The target was Indian hedgehog, an amniote signaling protein, of which the sequence used here may cover only one domain. Its site combined a hydrophobic helical surface, rich in leucine and aromatic residues, with neighboring strands and more polar loops. The binder was a miniprotein of 63 residues that met this site with two helices.

Target sequence: LSLLQHSAAAKTGGCFPARALATLEGGARTPLWALRPGQRVLAMDEQGRATYSDFLAFLDKQASTPTTFHVIETREPARRLALTPAHLLFVAENSTAPAARFQATFASHVRPGHYVLVAAVGTSLRPARVVDVSTQTDFGAYAPLTRHGTLVVDDVVASCFALVQEQWLAQLAFWPLRLYHSLAGGHRTQPEGVHWYSGLLYRLGRLLLAPESFHPLGTAQFES

Starting binder sequence: SEEERARIRDQILITFARLIHLYGRRKEVLEAEDKDEAELAAIDARIAEQKAIMEELMAKMAQ

All structures and outcomes here came from computation, and no affinity was measured.

In the starting model, the binder's first helix ran through the site, setting Ile12, Leu13, Phe16 and Ile20 against hydrophobic target residues. Its polar end, including His21 and Arg25, met the target's Lys11 to Gly13 loop and Asp60. The second helix covered the target from Trp175 to Ala184. Each step applied one or two replacements to the template, meaning the best design up to that point, and was compared with it.

The first step put I14F on the binder, and predicted affinity fell far below that of the template. Ile14, in the first helix, had rested against the target's strand residues Leu56 and Ala57. With phenylalanine there, the model could not place the binder reliably, so no new contacts could be read. One inference is that this spot had too little room for a ring. Ile14 stayed.

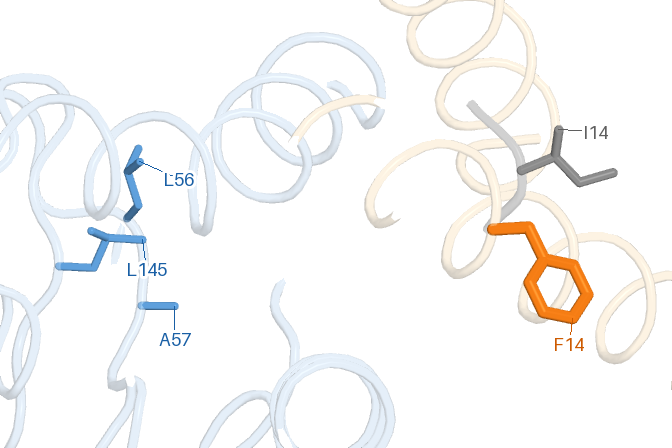
I14F beside the target's Leu56, Ala57 and Leu145, with the old side chain in gray, the new one in orange and target residues in blue. These views use one predicted model apiece and draw its polar contacts as dashes; the description keeps to bonds found in a majority of the models.

With R25S, the binder was predicted to hold the target more tightly. Arg25, late in the first helix, had hydrogen-bonded to the backbone of the target's Lys11, leaned on Thr12 and formed a salt bridge with Asp60. Serine only grazed Lys11, Thr12 and Gly13, and the binder's Met58 also lost its contact with the target's Tyr197. These losses do not explain the gain, though a long, charged side chain may have been costly to accommodate beside the loop. R25S entered the template.

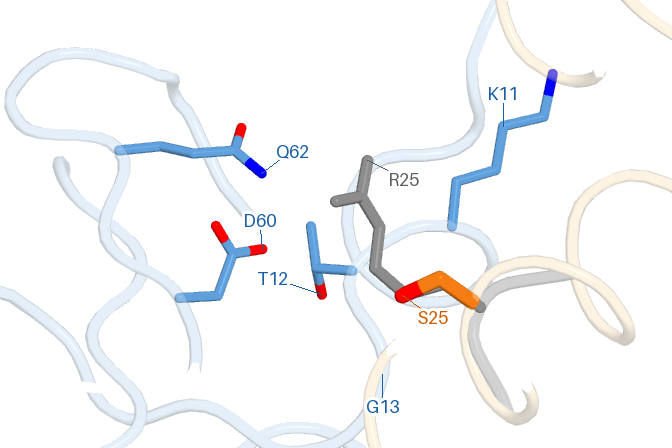
R25S near the target's Lys11, Thr12, Gly13 and Asp60.

H21I and S25T together made predicted binding much weaker. The binder's His21 had sat among the target's Gly13, Gly14, Leu59 and Asp60, while Ser25 lay at the edge of the loop. The variant had no dependable modelled arrangement. Isoleucine cannot offer histidine's side-chain hydrogen bonds, and both new residues branch close to the backbone, which helices tend to disfavor. Either replacement could have been responsible, and neither was kept.

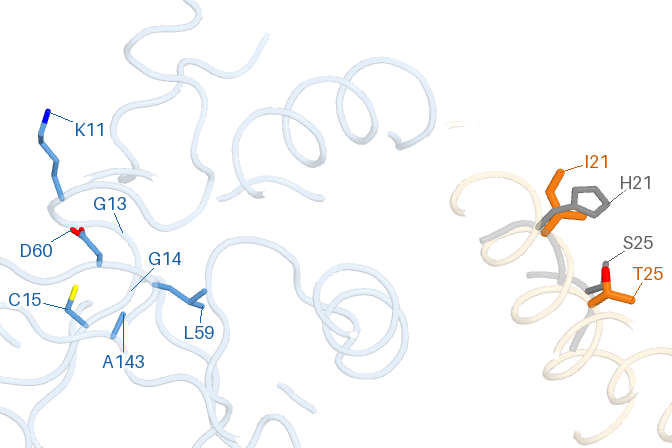
H21I and S25T among the target's Lys11, Gly13, Gly14, Leu59 and Asp60.

The F16M variant had lower computed affinity than the template. Phe16, midway along the first helix, had reached four residues on the target's helices: Leu172, Ala173, Leu201 and Leu204. Methionine kept Leu172 and picked up Pro176, but gave up the other three. Its flexible, unbranched chain perhaps filled this hydrophobic hollow less well, and Phe16 was retained.

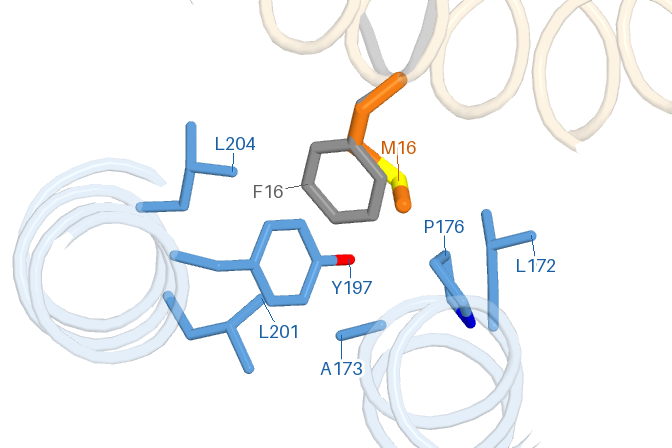
F16M with the target's Leu172, Ala173, Pro176, Leu201 and Leu204.

Once E28Q was introduced, the binder was expected to bind about as before. Glu28, at the end of the first helix, had hydrogen-bonded to the backbone of the target's Gly13. Glutamine bonded to the backbone of Thr12 instead and lay against Lys11. Trading one backbone bond for another appeared to be an even exchange, suggesting that the negative charge mattered little. The template kept Glu28.

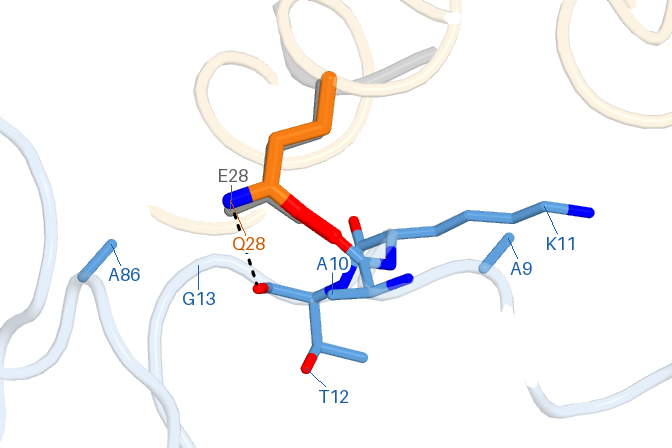
E28Q alongside the target's Lys11, Thr12 and Gly13.

The next step paired R18E with M61F and sharply weakened predicted binding. In the first helix, Arg18 had donated a hydrogen bond to the backbone of the target's Phe58 and touched Leu59. Near the end of the second, Met61 had rested on the target's Tyr180. No trustworthy complex emerged for the variant. Glutamate could not donate that bond, and a rigid ring might have crowded Tyr180, but the two effects were not separated. Both replacements were dropped.

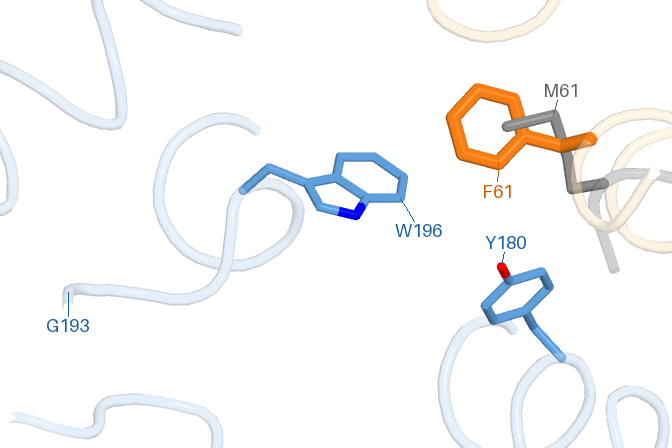
M61F near the target's Tyr180, Gly193 and Trp196.

With I14Y on the binder, modelled affinity was far lower than the template's. Ile14 here touched the target's Leu145 as well as Leu56 and Ala57, and tyrosine left the binder's placement uncertain. As with phenylalanine, a bulky ring seemed a poor match for this strand surface, and adding a hydroxyl did not rescue it. Ile14 again stayed.

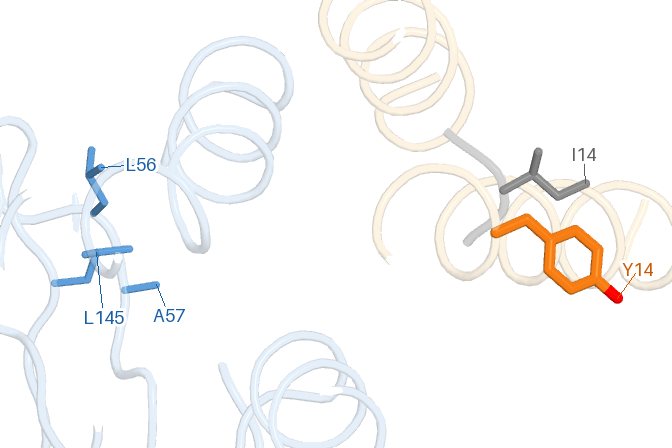
I14Y beside the target's Leu56, Ala57 and Leu145.

After I12F, the binder was predicted to bind with much the same strength. Ile12, in the first helix, had lain against the target's Trp196 and Tyr197. Phenylalanine preserved both contacts and extended to Pro176 and Leu200. There was apparently room for a ring here, but the contacts do not show why wider coverage brought no benefit. I12F was not carried forward.

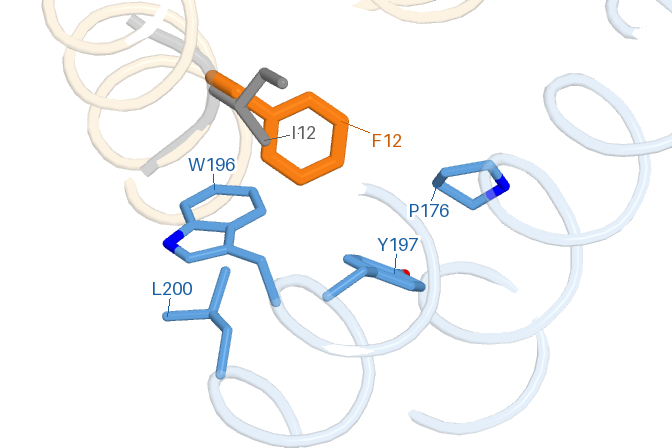
I12F among the target's Pro176, Trp196, Tyr197 and Leu200.

E39T made no real difference to predicted binding. Glu39, in the second helix, had touched the target's Lys11, whereas threonine merely brushed His6. Meanwhile the binder's His21 gained a hydrogen bond to the backbone of the target's Gly13 and lost contact with Gly14. Position 39 thus looked peripheral, and the template was unchanged.

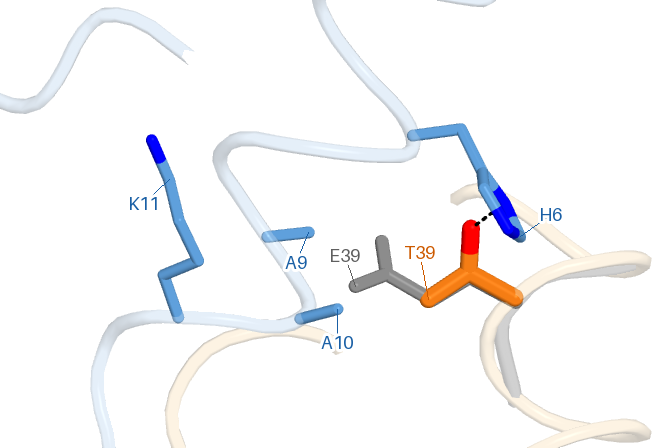
E39T near the target's His6 and Lys11.

The G24E variant showed a large drop in computed affinity. Gly24, in the first helix, had made no consistent contact with the target, yet glutamate there left the model without a credible docking arrangement. A residue with no contacts is not necessarily free to change: glycine may have marked a narrow gap that could not take a long, charged side chain. The replacement was discarded.

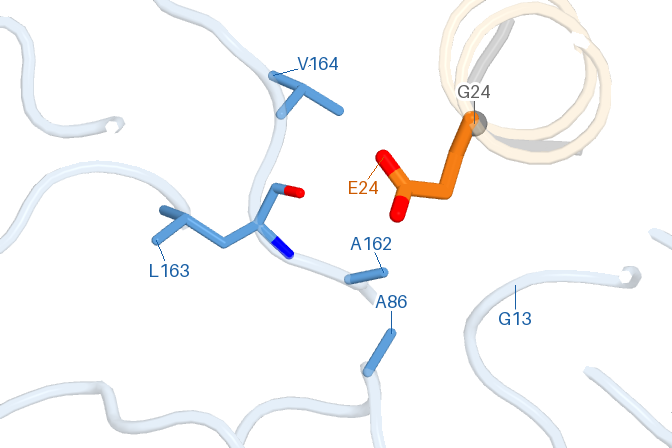
G24E with the target's Gly13, Ala162, Leu163 and Val164.

Once L13Y was in place, the binder was expected to bind more tightly. Leu13, in the first helix, had contacted the target's Leu56 and Leu200. Tyrosine kept both, added Leu145, Arg147 and Leu204, and hydrogen-bonded to the backbone of Thr146. The likely advantage was its dual character, with a ring to cover hydrophobic surface between strands and helix, and a hydroxyl to satisfy a polar backbone group. L13Y joined R25S in the template.

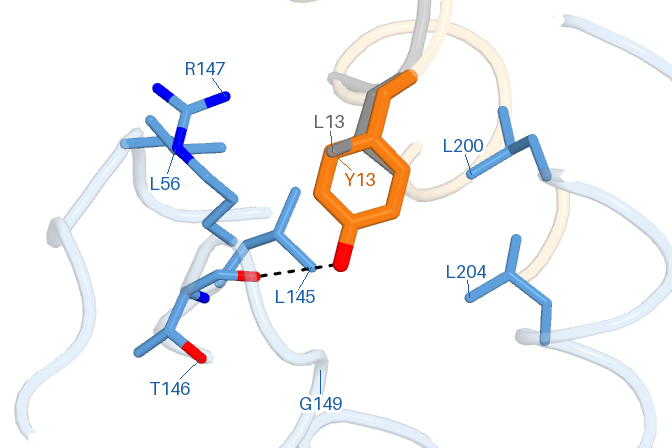
L13Y among the target's Leu56, Leu145, Thr146, Arg147, Leu200 and Leu204.

I20L with G24S made predicted binding stronger. Ile20 had touched only the target's Leu208 in this template, while leucine also reached Phe161 and Val164. One helical turn along, Ser24 settled against the target's Gly13 and hydrogen-bonded to the backbone of Leu163, where glycine had made no lasting contact. The binder's Ser25 now met Thr12 and bonded to the backbone of Gly13, and its Lys27 exchanged contact and a salt bridge with the target's Glu166 for contact with Leu163.

Serine was plausibly small enough for a gap that had excluded glutamate, and leucine's later branching may have improved its reach. Neither was tested alone, so the credit belonged to the pair, and both entered the template.

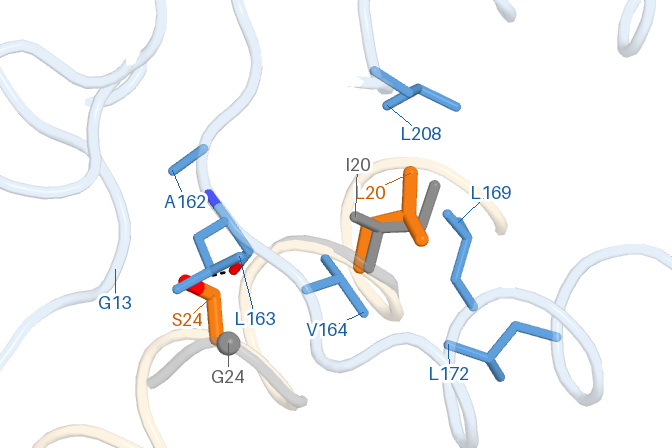
I20L and G24S with the target's Gly13, Leu163, Val164 and Leu208.

With F16L on the binder, modelled affinity roughly matched that of the template. Leucine retained Phe16's contacts with the target's Leu172 and Leu204 but lost Ala173 and Leu201. An aromatic ring was therefore dispensable in this template. The earlier methionine had lost Leu204 too, so spanning Leu172 and Leu204 may be what mattered, although the two variants were made on different templates. Phe16 remained.

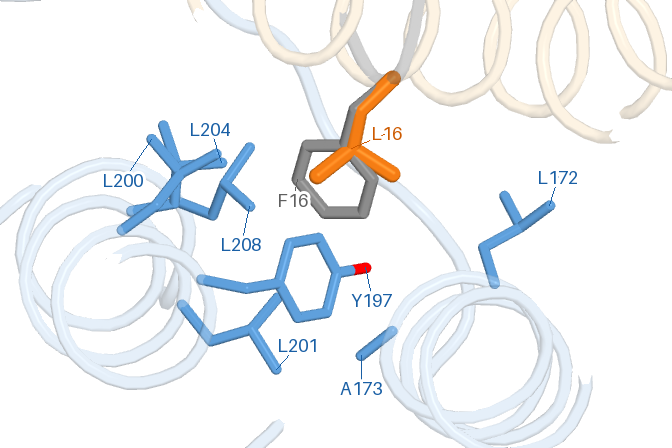
F16L with the target's Leu172, Ala173, Leu201 and Leu204.

The I14K variant was predicted to bind far more loosely. Ile14 had still been lodged against the target's Leu56, Ala57 and Leu145, and with lysine the model gave no reliable complex. Lysine would bring a long chain and a charge to a nonpolar patch. Taken with the two aromatic replacements, this suggested that the position needed a side chain both compact and hydrophobic. Isoleucine was kept.

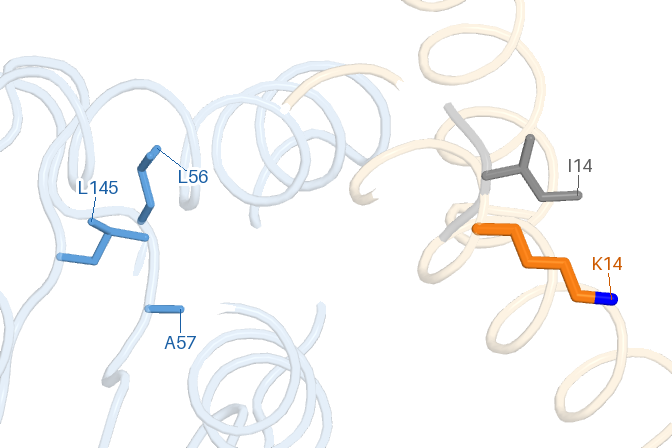
I14K beside the target's Leu56, Ala57 and Leu145.

Y13E combined with A62V made computed binding much weaker. Tyr13 had covered the target's Leu56, Leu145, Arg147, Leu200 and Leu204 and bonded to the backbones of Thr146 and Gly149. Glutamate formed a salt bridge with Arg147 but otherwise kept only Leu200. At the end of the second helix, Val62 touched the same target residues as alanine had: Tyr180, Leu183 and Ala184. The binder's Ala17, Ser25 and Glu28 also lost contact with the target's Phe161, Thr12 and Lys11, respectively.

The contacts pointed toward position 13, where a salt bridge seemed poor compensation for the ring and its hydrogen bonds, but a cost from A62V could not be excluded. Neither replacement was adopted.

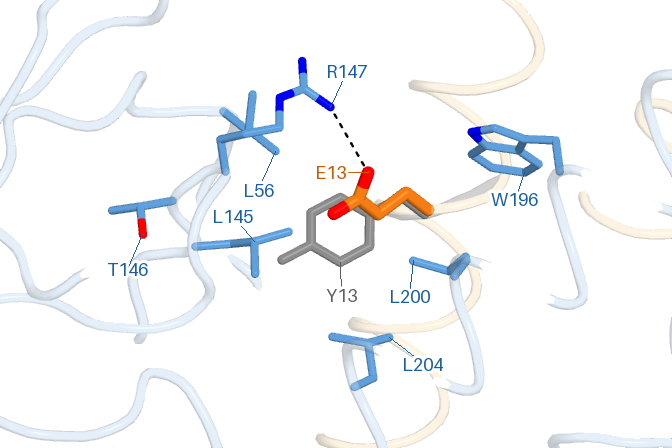
Y13E among the target's Leu56, Leu145, Thr146, Arg147, Leu200 and Leu204.

Y23I left predicted affinity about level with the template's. Tyr23, in the first helix, had lain against the target's Trp168 and Leu172, and isoleucine kept only Trp168. The binder's Leu20 picked up Leu172, while its Lys27 lost the target's Leu163. A neighbor thus seemed able to cover what the smaller residue left open. The template retained Tyr23.

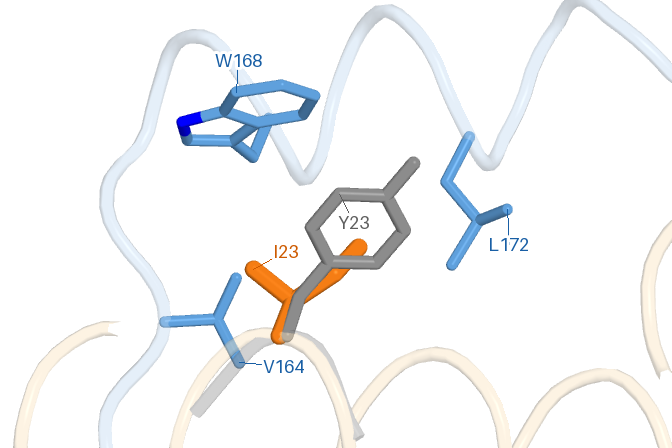
Y23I near the target's Val164, Trp168 and Leu172.

The best design overall carried L13Y, I20L, G24S and R25S. It was predicted to bind far better than the starting binder, and its interface was modelled with confidence.

Final binder sequence: SEEERARIRDQIYITFARLLHLYSSRKEVLEAEDKDEAELAAIDARIAEQKAIMEELMAKMAQ

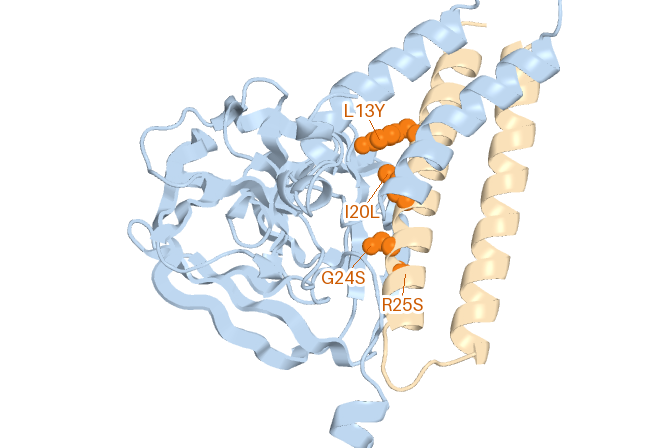
The final complex, with the target in pale blue, the binder in pale orange and side chains that differ from the start as orange spheres.

For this target, the predictions favored a first helix with closely matched hydrophobic side chains. They preferred tyrosine at binder position 13, covering the target's leucines and bonding to the backbone of Thr146 and Gly149, and isoleucine at 14 against Leu56, Ala57 and Leu145. Position 16 accepted phenylalanine or leucine, both spanning the target's Leu172 and Leu204. Toward the target's loops, they favored small polar residues: serine at 25, and serine at 24 together with leucine at 20.

The binder's Arg18 and His21 looked worth preserving for their hydrogen bonds to the target's Phe58, Thr12 and Asp60, though each was replaced only as part of a pair. The second helix supplied nonpolar cover for the target's Trp175 to Ala184 stretch through Met54, Met58, Met61 and Ala62. Binder positions 12, 23, 28 and 39 each tolerated the one replacement tried, without gain. The predictions argued against aromatic rings or lysine at 14, methionine at 16, glutamate at 24 and, less certainly, trading the ring at 13 for a charge.